# Reshaping a minibinder for sigma-70, side chain by side chain

A lone tryptophan stands out among the helices of this binding site on RNA polymerase subunit sigma-70 from Pirellulaceae. It shares the surface with leucines, isoleucines and tyrosines, interspersed with acidic and basic side chains. The starting binder was a three-helix protein of 66 residues.

Target sequence: MPSGQSTTYLPDAATLPFDLRAGAGQAICDSRRDVVAADDDALLVEAIKGQDREAFAAFVSRQQGFVFGYLRSRMLEPSDAEDLCQEVFLRCFVGKVRFPENVPVRPWLLGVARNVLREHVRKVNRRKEVAWTELCLEIDALAENDHDDYSAVQGFLKQCLDSLGKSARDALDMHYYAQMKMSSIGAKLRRSEGAVKLLVFRARQALKNCITRKIHASAND

Starting binder: PVSLFAAIAGLLFDFFRDEVKEYIREFGSRRGINSEEDVEYNYNQLGKSPESKMKVVRVIYRRMRQ

This is the structural model for those sequences.
């Protein structure tokens, strides 16, 4: 075995412990169940720092759906999302990014994914796709600035729902919670589809007015 | 049935349909998303997941507080 002969391989011919381009990450779905407990990605990160390829494959298996979901929802082309997902984990594997010390793994992975996505947008000259990705990134940035907006809006919604009539509440519950189509709601309420659409429209308008008043009142104090 | 979060997100997203579309128009005016077809397309894309719905609703909520 000649130790003086260098082994050279191309990155795409490399024996990477993951390949996410084969279809939304299904190819790496967890045949290796629970090498590490699900809530302790820190143990996997530590093993990865030691160049443990099996630990890295387990890490990718656990995280690839999360990263792909982030990218896929912000891109129009599914194949580009697969390629960028692969790029995210490639950067982690080759050490181009530092693993977190005191940051949860998923927020850190989002940071890597956002950088990869921004680099992609600068290279792509497809105006509609760039605009969609930029819209998504702007919404993300605006949403980061206040962590409790959901709780406030949910509280206002609960208060306003209490002021609706029973049939309006029932129609909203059937449509939004039970996922029933308007025609099916009509059959259940013994009303036409058109009557149900009008009931739901009026209920939404009443709730919008109620929530809007509460938002403005809360801003005054 | 879906989760409570998904139900609330769906309701609020439909609620603020006009406000969301106006936000998309404002964003797109400088970027070539000029047509109502483009606005409708981007609105429908935002509506594909409860998480997207709630994120944009939070943006609308914040704009209304100002």
């Amino acid at each position: 075995m000649p130790s003086g002969q260098s082994t050279t391989y191309l990155p795409d011919a490399a024996t990477l412990p993951f390949d996410l381009r084969a279809g939304a990450g299904q190819a790496i779905c967890d045949s290796r169940r629970d090498v590490v407990a699900a809530d302790d990605d820190a143990l996997l990160v530590e093993a990865i720092k030691g160049q443990d390829r099996e630990a890295f494959a387990a890490f990718v298996s656990r995280q690839q759906g999360f990263v792909f979901g982030y990218l896929r929802s912000r891109m129009l082309e599914p194949s580009d999302a697969e390629d960028l997902c692969q790029e995210v984990f490639l950067r982690c594997f080759v050490g181009k990014v530092r693993f977190p010390e005191n940051v949860p793994v998923r927020p850190w992975l989002l940071g890597v994914a956002r950088n990869v996505l921004r680099e992609h947008v600068r290279k792509v000259n497809r105006r509609k796709e760039v605009a969609w990705t930029e819209l998504c990134l702007e919404i993300d940035a605006l949403a980061e600035n206040d962590h409790d907006d959901y709780s406030a809006v949910q509280g206002f919604l609960k208060q306003c729902l209490d002021s609706l009539g029973k049939s309006a509440r029932d129609a909203l519950d059937m449509h939004y919670y039970a996922q029933m189509k308007m025609s099916s709601i009509g059959a259940k309420l013994r009303r036409s589809e058109g009557a149900v659409k009008l009931l739901v429209f009026r209920a939404r308008q009443a709730l919008k007015n109620c929530i809007t008043r509460k938002i403005h009142a809360s801003a005054n104090d | 049935p879906v989760s409570l979060f998904a139900a609330i997100a769906g309701l609020l997203f439909d609620f603020f349909r006009d406000e969301v579309k106006e936000y998309i128009r404002e964003f797109g005016s400088r970027r070539g998303i000029n047509s109502e077809e483009d606005v409708e397309y981007n609105y429908n894309q935002l509506g594909k997941s409860p998480e997207s719905k709630m994120k944009v609703v939070r943006v609308i909520y914040r704009r209304m507080r100002q």

Every structure and binding outcome here was computed, and none was measured. Each mutant was built on, and compared with, the best design so far, called the working design. Residues numbered up to 66 are the binder's, and higher numbers are the target's.

## Mutant 1: F15I

Of the starting design and the F15I mutant, the better predicted binder was the mutant, by far. In helix 1, Phe15 had rested against the target's Arg204, Leu207, Lys208 and Ile211. Isoleucine kept all but Ile211, which the binder's Phe16 picked up, while Asp14 lost its salt bridge to Arg204. A compact aliphatic side chain may fit between Leu207 and the long basic side chains more easily than a rigid ring. This became the working design.

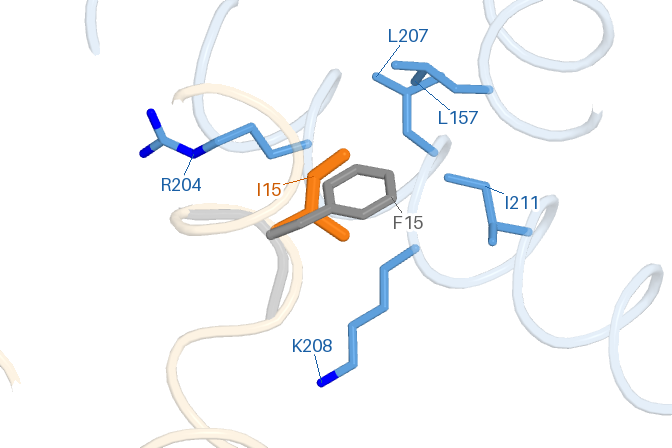
F15I beside Arg204, Leu207, Lys208 and Ile211, with the old side chain in gray, the new one in orange and target residues in blue. Dashes in these pictures mark polar contacts in a single prediction; the text goes by what most predictions agree on, which may be fewer bonds.

## Mutant 2: M64F

With M64F, predicted target binding was preserved. Methionine and phenylalanine both reached from helix 3 to the target's Thr212 and Ile215, suggesting that either hydrophobic shape can cover this patch. The working design kept Met64.

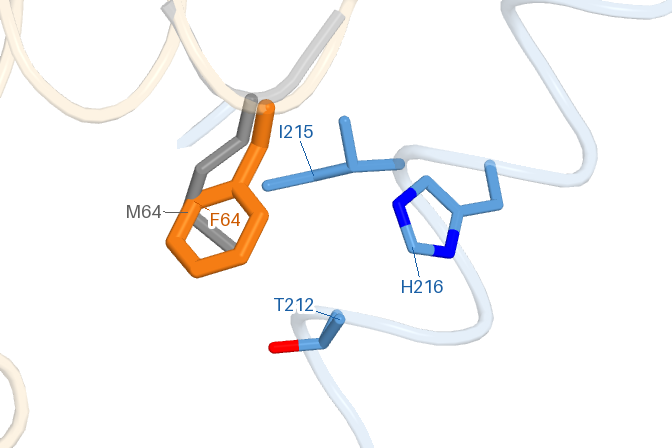
M64F with the target's Thr212, Ile215 and His216.

## Mutant 3: R65K

Under R65K, modelled affinity hardly moved. Arg65, near the end of helix 3, had hydrogen-bonded to the target's Ser218 and touched Ala219. Lysine kept the charge but only grazed Ile215 and Ala219, so the hydrogen bond seemed to matter little. The change was set aside.

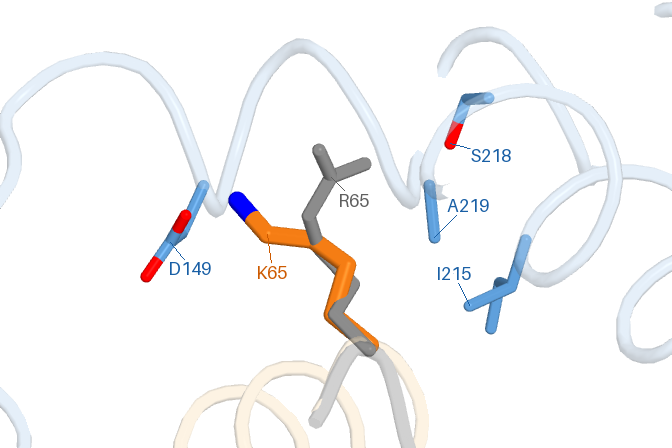
R65K near the target's Ile215, Ser218 and Ala219.

## Mutant 4: V2L and Y61F

Between the working design and the V2L/Y61F mutant, the prediction favored neither. In the opening loop, Leu2 lost valine's packing against the target's Tyr177 but kept their backbone hydrogen bond. In helix 3, removing the hydroxyl of Tyr61 traded Asp149 and Ala152 for Ile211, with the ring still against Val153 and Ile215. Neither change was kept.

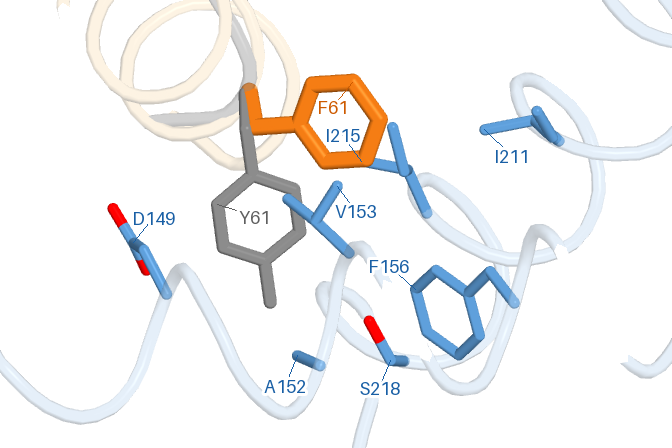
Y61F among the target's Asp149, Val153, Ile211 and Ile215.

## Mutant 5: R65D

R65D left computed binding about the same. Aspartate gave up the hydrogen bond to the target's Ser218 and merely brushed that residue, Ile215 and Ala219. These neighbors are uncharged, which may be why a charge reversal was tolerated. Arg65 stayed.

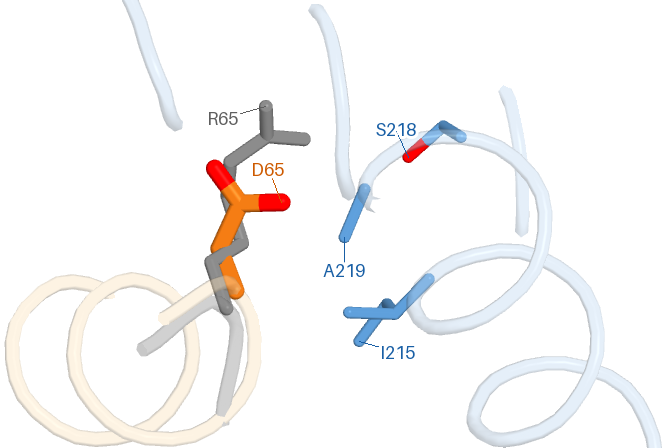
R65D beside the target's Ile215, Ser218 and Ala219.

## Mutant 6: F16L

Under F16L, predicted affinity held steady. Phe16 in helix 1 had touched the target's Ile211, whereas leucine found no lasting partner. Elsewhere, the binder's Asp18 and Asp38 formed salt bridges with Lys208 and Lys128, respectively. Either the ring contributed little or such gains offset its loss. The working design was unchanged.

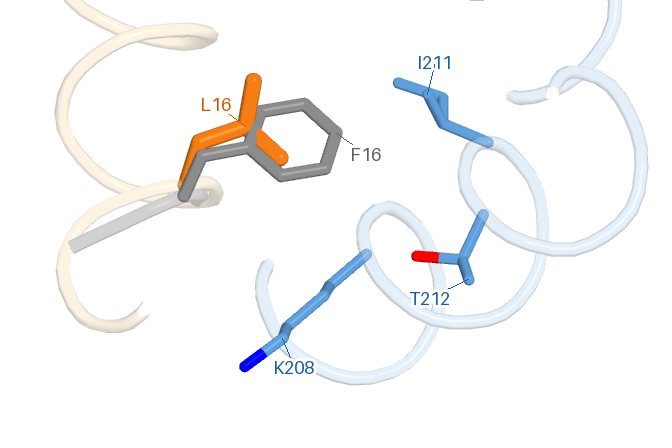
F16L with the target's Lys208, Ile211 and Thr212.

## Mutant 7: Y41F and R58I

Of the working design and the Y41F/R58I mutant, the mutant was predicted to bind better. In helix 2, Phe41 held on to the target's Leu76 but lost tyrosine's contact with Lys128. In helix 3, Arg58 had met Tyr150 and formed a salt bridge with Asp146. Isoleucine gave up the charge and nestled against Ala143, Asp146, Asp149 and Tyr150.

That broader packing may have helped, but neither change was tested alone. Both entered the working design.

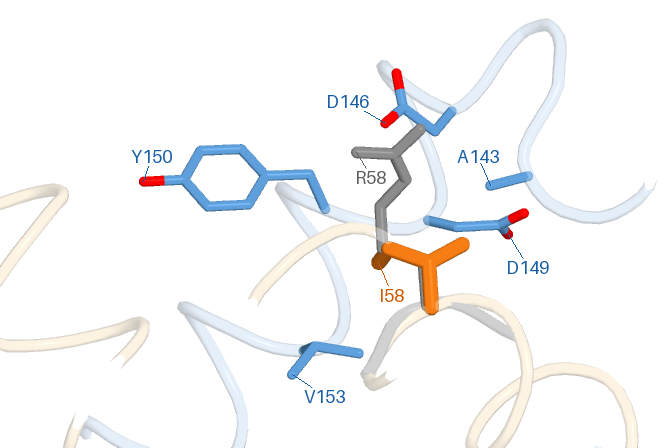
R58I among the target's Ala143, Asp146, Asp149 and Tyr150.

## Mutant 8: V59N

With V59N, predicted binding was diminished. Val59 in helix 3 had sat against the target's Ile139 and Leu142. Asparagine kept only Leu142, and the binder's nearby Ile58 and Arg62 lost touch with Ala143. A polar amide probably sheds water here without finding hydrogen bonds to repay the cost. Valine stayed.

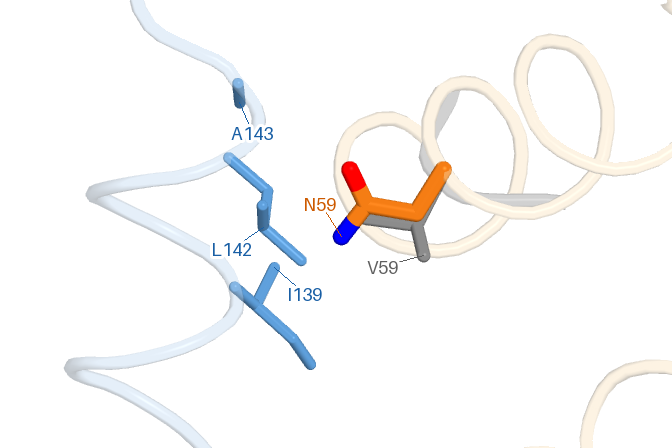
V59N facing the target's Ile139, Leu142 and Ala143.

## Mutant 9: F16K and Q45Y

Under F16K and Q45Y, modelled affinity fell sharply. Lys16 made no stable contact where phenylalanine had met the target's Ile211. In helix 2, Tyr45 kept glutamine's contact with Leu76 and hydrogen-bonded to the backbone of Met75, but lost Trp132, the site's tryptophan. The whole binder also shifted.

F16L had lost Ile211 harmlessly, so the new charge at 16 or the bulk at 45 seems a likelier cause, though the two cannot be separated. Both changes were dropped.

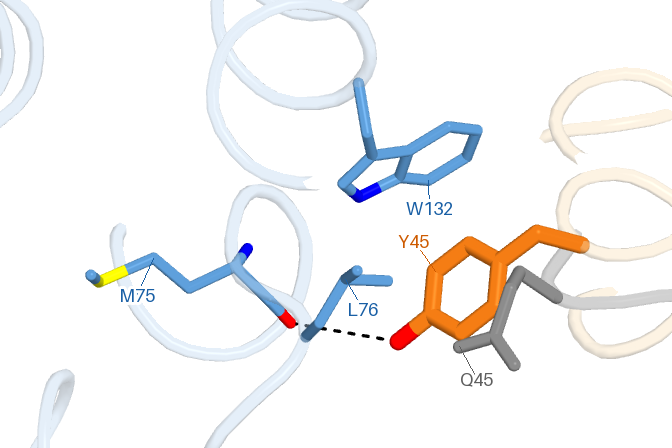
Q45Y with the target's Met75, Leu76 and Trp132.

## Mutant 10: I15W

Between the working design and the I15W mutant, the better predicted binder was the working design. Tryptophan kept the target's Arg204 and Leu207, left Lys208, and reached Leu157 and Ile211. Meanwhile, the binder's Leu11 lost Arg204 and Leu12 lost Leu157. As with phenylalanine, an aromatic ring may have sat awkwardly here despite its longer reach. Ile15 remained.

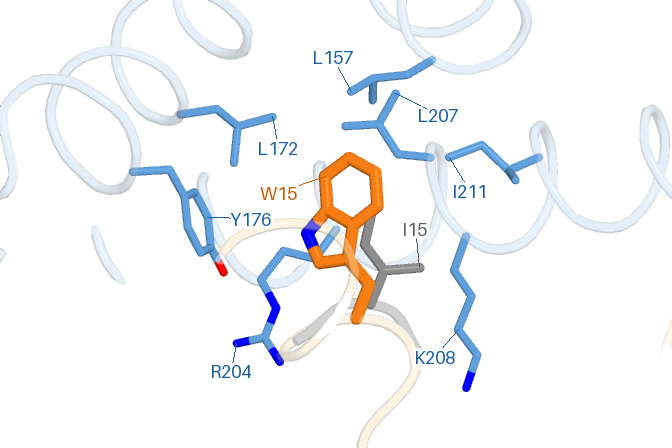
I15W among the target's Leu157, Arg204, Leu207 and Ile211.

## Mutant 11: I15L

With I15L, computed binding was maintained. Leucine lay against the target's Arg204 and Leu207, though it missed Lys208. This supports the inference that position 15 prefers a medium aliphatic side chain, with the exact branching less important. The working design kept isoleucine.

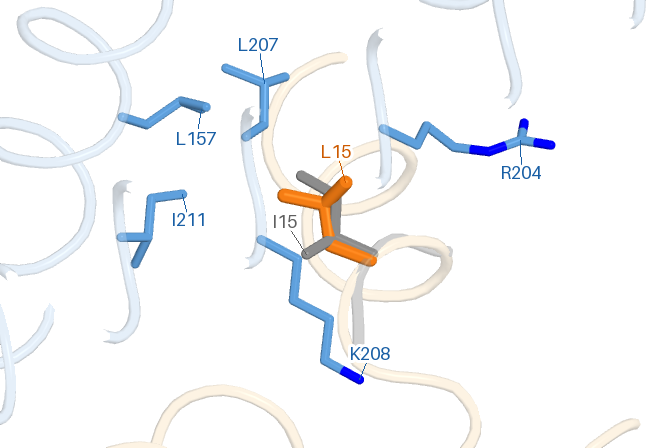
I15L beside the target's Arg204, Leu207 and Lys208.

## Mutant 12: D14G and N42L

Under D14G and N42L, expected affinity stayed level. Glycine removed a hydrogen bond from helix 1 to the target's Tyr176. In helix 2, Leu42 touched Ala131 and Trp132 as well as asparagine's partner, Leu135. A loss and a gain may have cancelled, or both may have been minor. Neither change was adopted.

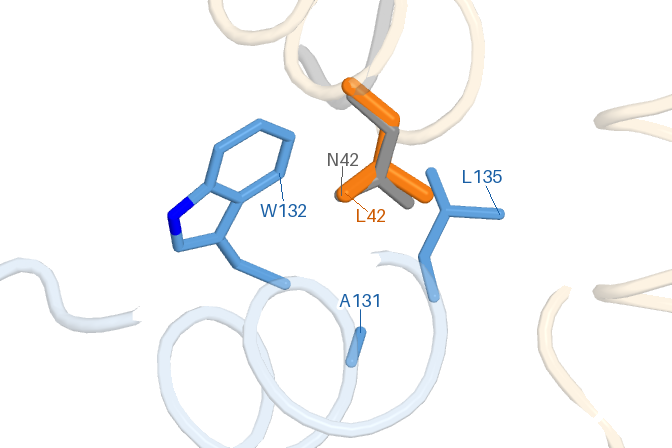
N42L with the target's Ala131, Trp132 and Leu135.

## Mutant 13: Y23W

Neither the working design nor the Y23W mutant was clearly the better predicted binder. Both rings reached from helix 1 to the target's Leu135, Ile139 and Leu142, but tryptophan replaced the hydrogen bond to Glu138 with simple contact. Covering this hydrophobic stripe may matter more than the hydroxyl. Tyr23 was retained.

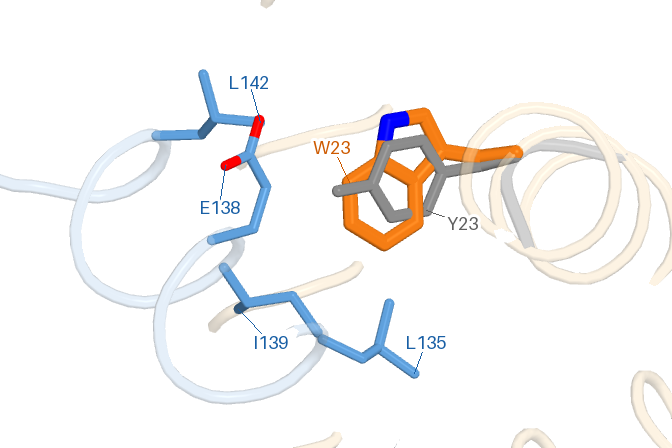
Y23W against the target's Leu135, Glu138, Ile139 and Leu142.

## Mutant 14: A7I and F41V

A7I with F41V weakened predicted binding. Like alanine, Ile7 in helix 1 met the target's Tyr176 and Tyr177, but the binder's Pro1 and Val2 came away from Tyr177, breaking the backbone hydrogen bond. Val41 no longer reached Leu76. Crowding at 7, lost coverage at 41, or both could be responsible. The pair was discarded.

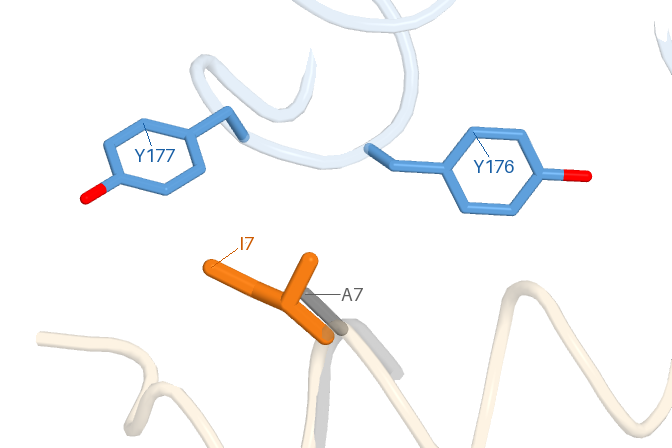
A7I beside the target's Tyr176 and Tyr177.

## Mutant 15: I33E and V59I

Under I33E and V59I, computed affinity barely shifted. Glu33, in a loop, leaned on the target's Arg127 as isoleucine had, without forming a salt bridge. Ile59 kept both Ile139 and Leu142, unlike the earlier asparagine, consistent with a preference for a nonpolar side chain. Neither change was carried forward.

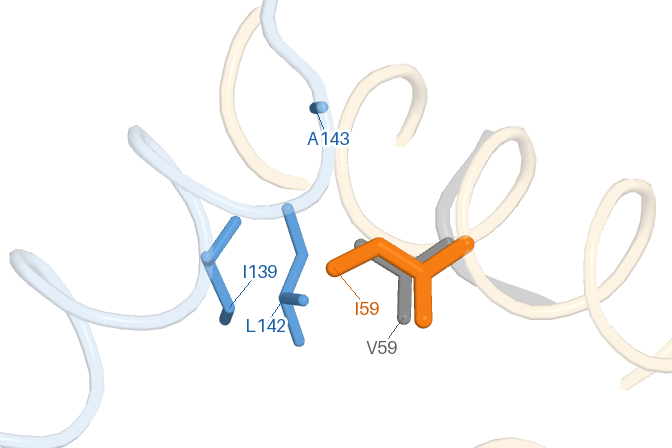
V59I with the target's Ile139, Leu142 and Ala143.

## Mutant 16: L4A and R30S

The working design and the L4A/R30S mutant were predicted to bind about equally. In helix 1, Leu4 had only skimmed the target's Tyr177, while Arg30 had formed a salt bridge with Glu138. Neither replacement made lasting contact. The links from Tyr23 to Glu138 and from Arg31 to Glu134 also disappeared, suggesting that this polar network added little. The working design stood.

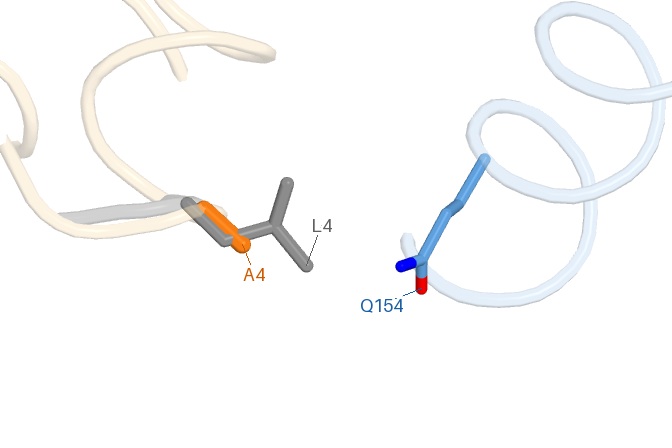
L4A near the target's Gln154.

## Mutant 17: I33Y

With I33Y, modelled binding was preserved. Tyrosine kept the loop's contact with the target's Arg127 and added Ala131, and new salt bridges appeared nearby. The contacts do not explain why these additions brought no benefit. Ile33 stayed.

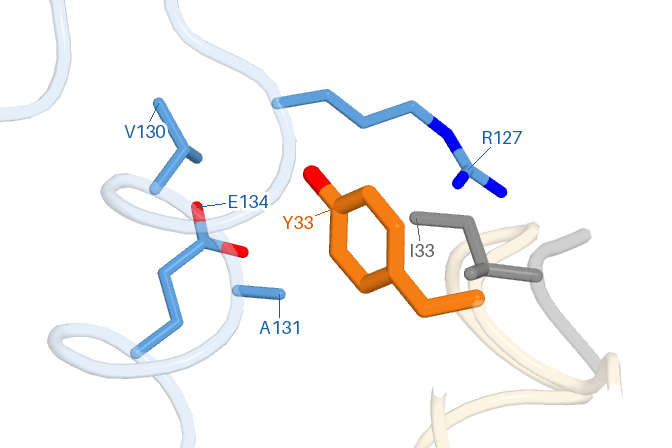
I33Y beside the target's Arg127, Val130, Ala131 and Glu134.

## Mutant 18: D14I and R65L

Under D14I and R65L, predicted affinity was essentially unchanged. Hydrogen bonds to the target's Tyr176 and Ser218 gave way to nonpolar contact, with Ile14 against Tyr176 and Arg204, and Leu65 against Ile215 and Ala219. Neither bond appeared essential, and neither change was kept.

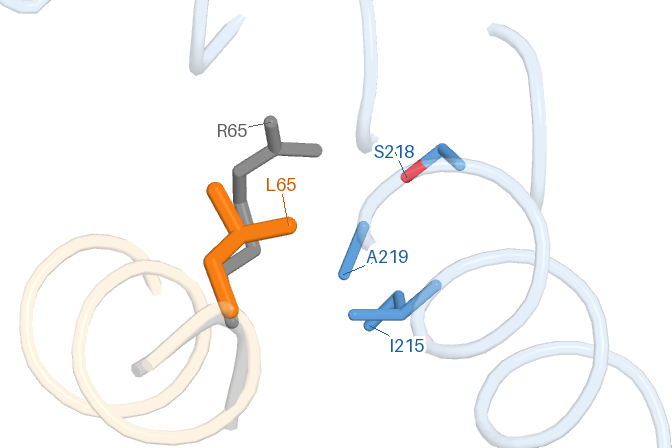
R65L with the target's Ile215, Ser218 and Ala219.

## What this target wants from a binder

The best design overall was mutant 7, carrying F15I, Y41F and R58I. It had a confidently modelled interface and was predicted to bind far better than the start.

Final binder: PVSLFAAIAGLLFDIFRDEVKEYIREFGSRRGINSEEDVEFNYNQLGKSPESKMKVVIVIYRRMRQ

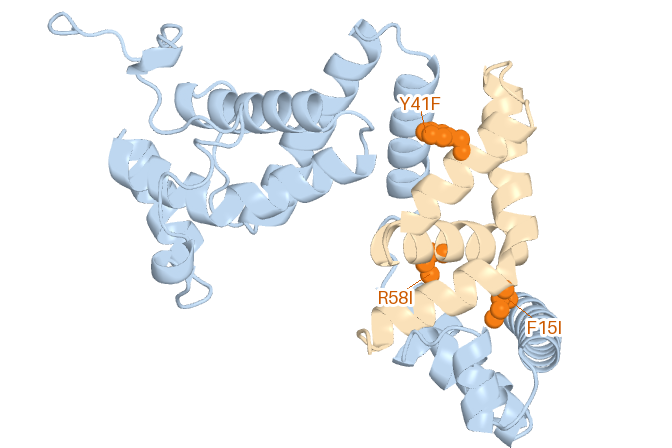
The final complex, with the target in pale blue, the binder in pale orange and the side chains from F15I, Y41F and R58I as orange spheres.

The predictions favor well-fitted hydrophobic side chains. The clearest preferences are isoleucine or leucine at binder position 15, against the target's Arg204 and Leu207, and valine or isoleucine at 59, against Ile139 and Leu142. They also favor Phe41 and Ile58 as a pair, facing Leu76 and the stretch from Ala143 to Tyr150. Leu11, Leu12 and an aromatic ring at 23 supply further packing, while the polar contacts from positions 14, 30 and 65 appear replaceable.

The predictions argue against aromatic rings at 15 and asparagine at 59. They also disfavor Ile7 combined with Val41 and, especially, Lys16 combined with Tyr45. The cautious choices there are a small Ala7 beside the target's Tyr176 and Tyr177, a ring at 41, a hydrophobic residue at 16, and Gln45 against Trp132.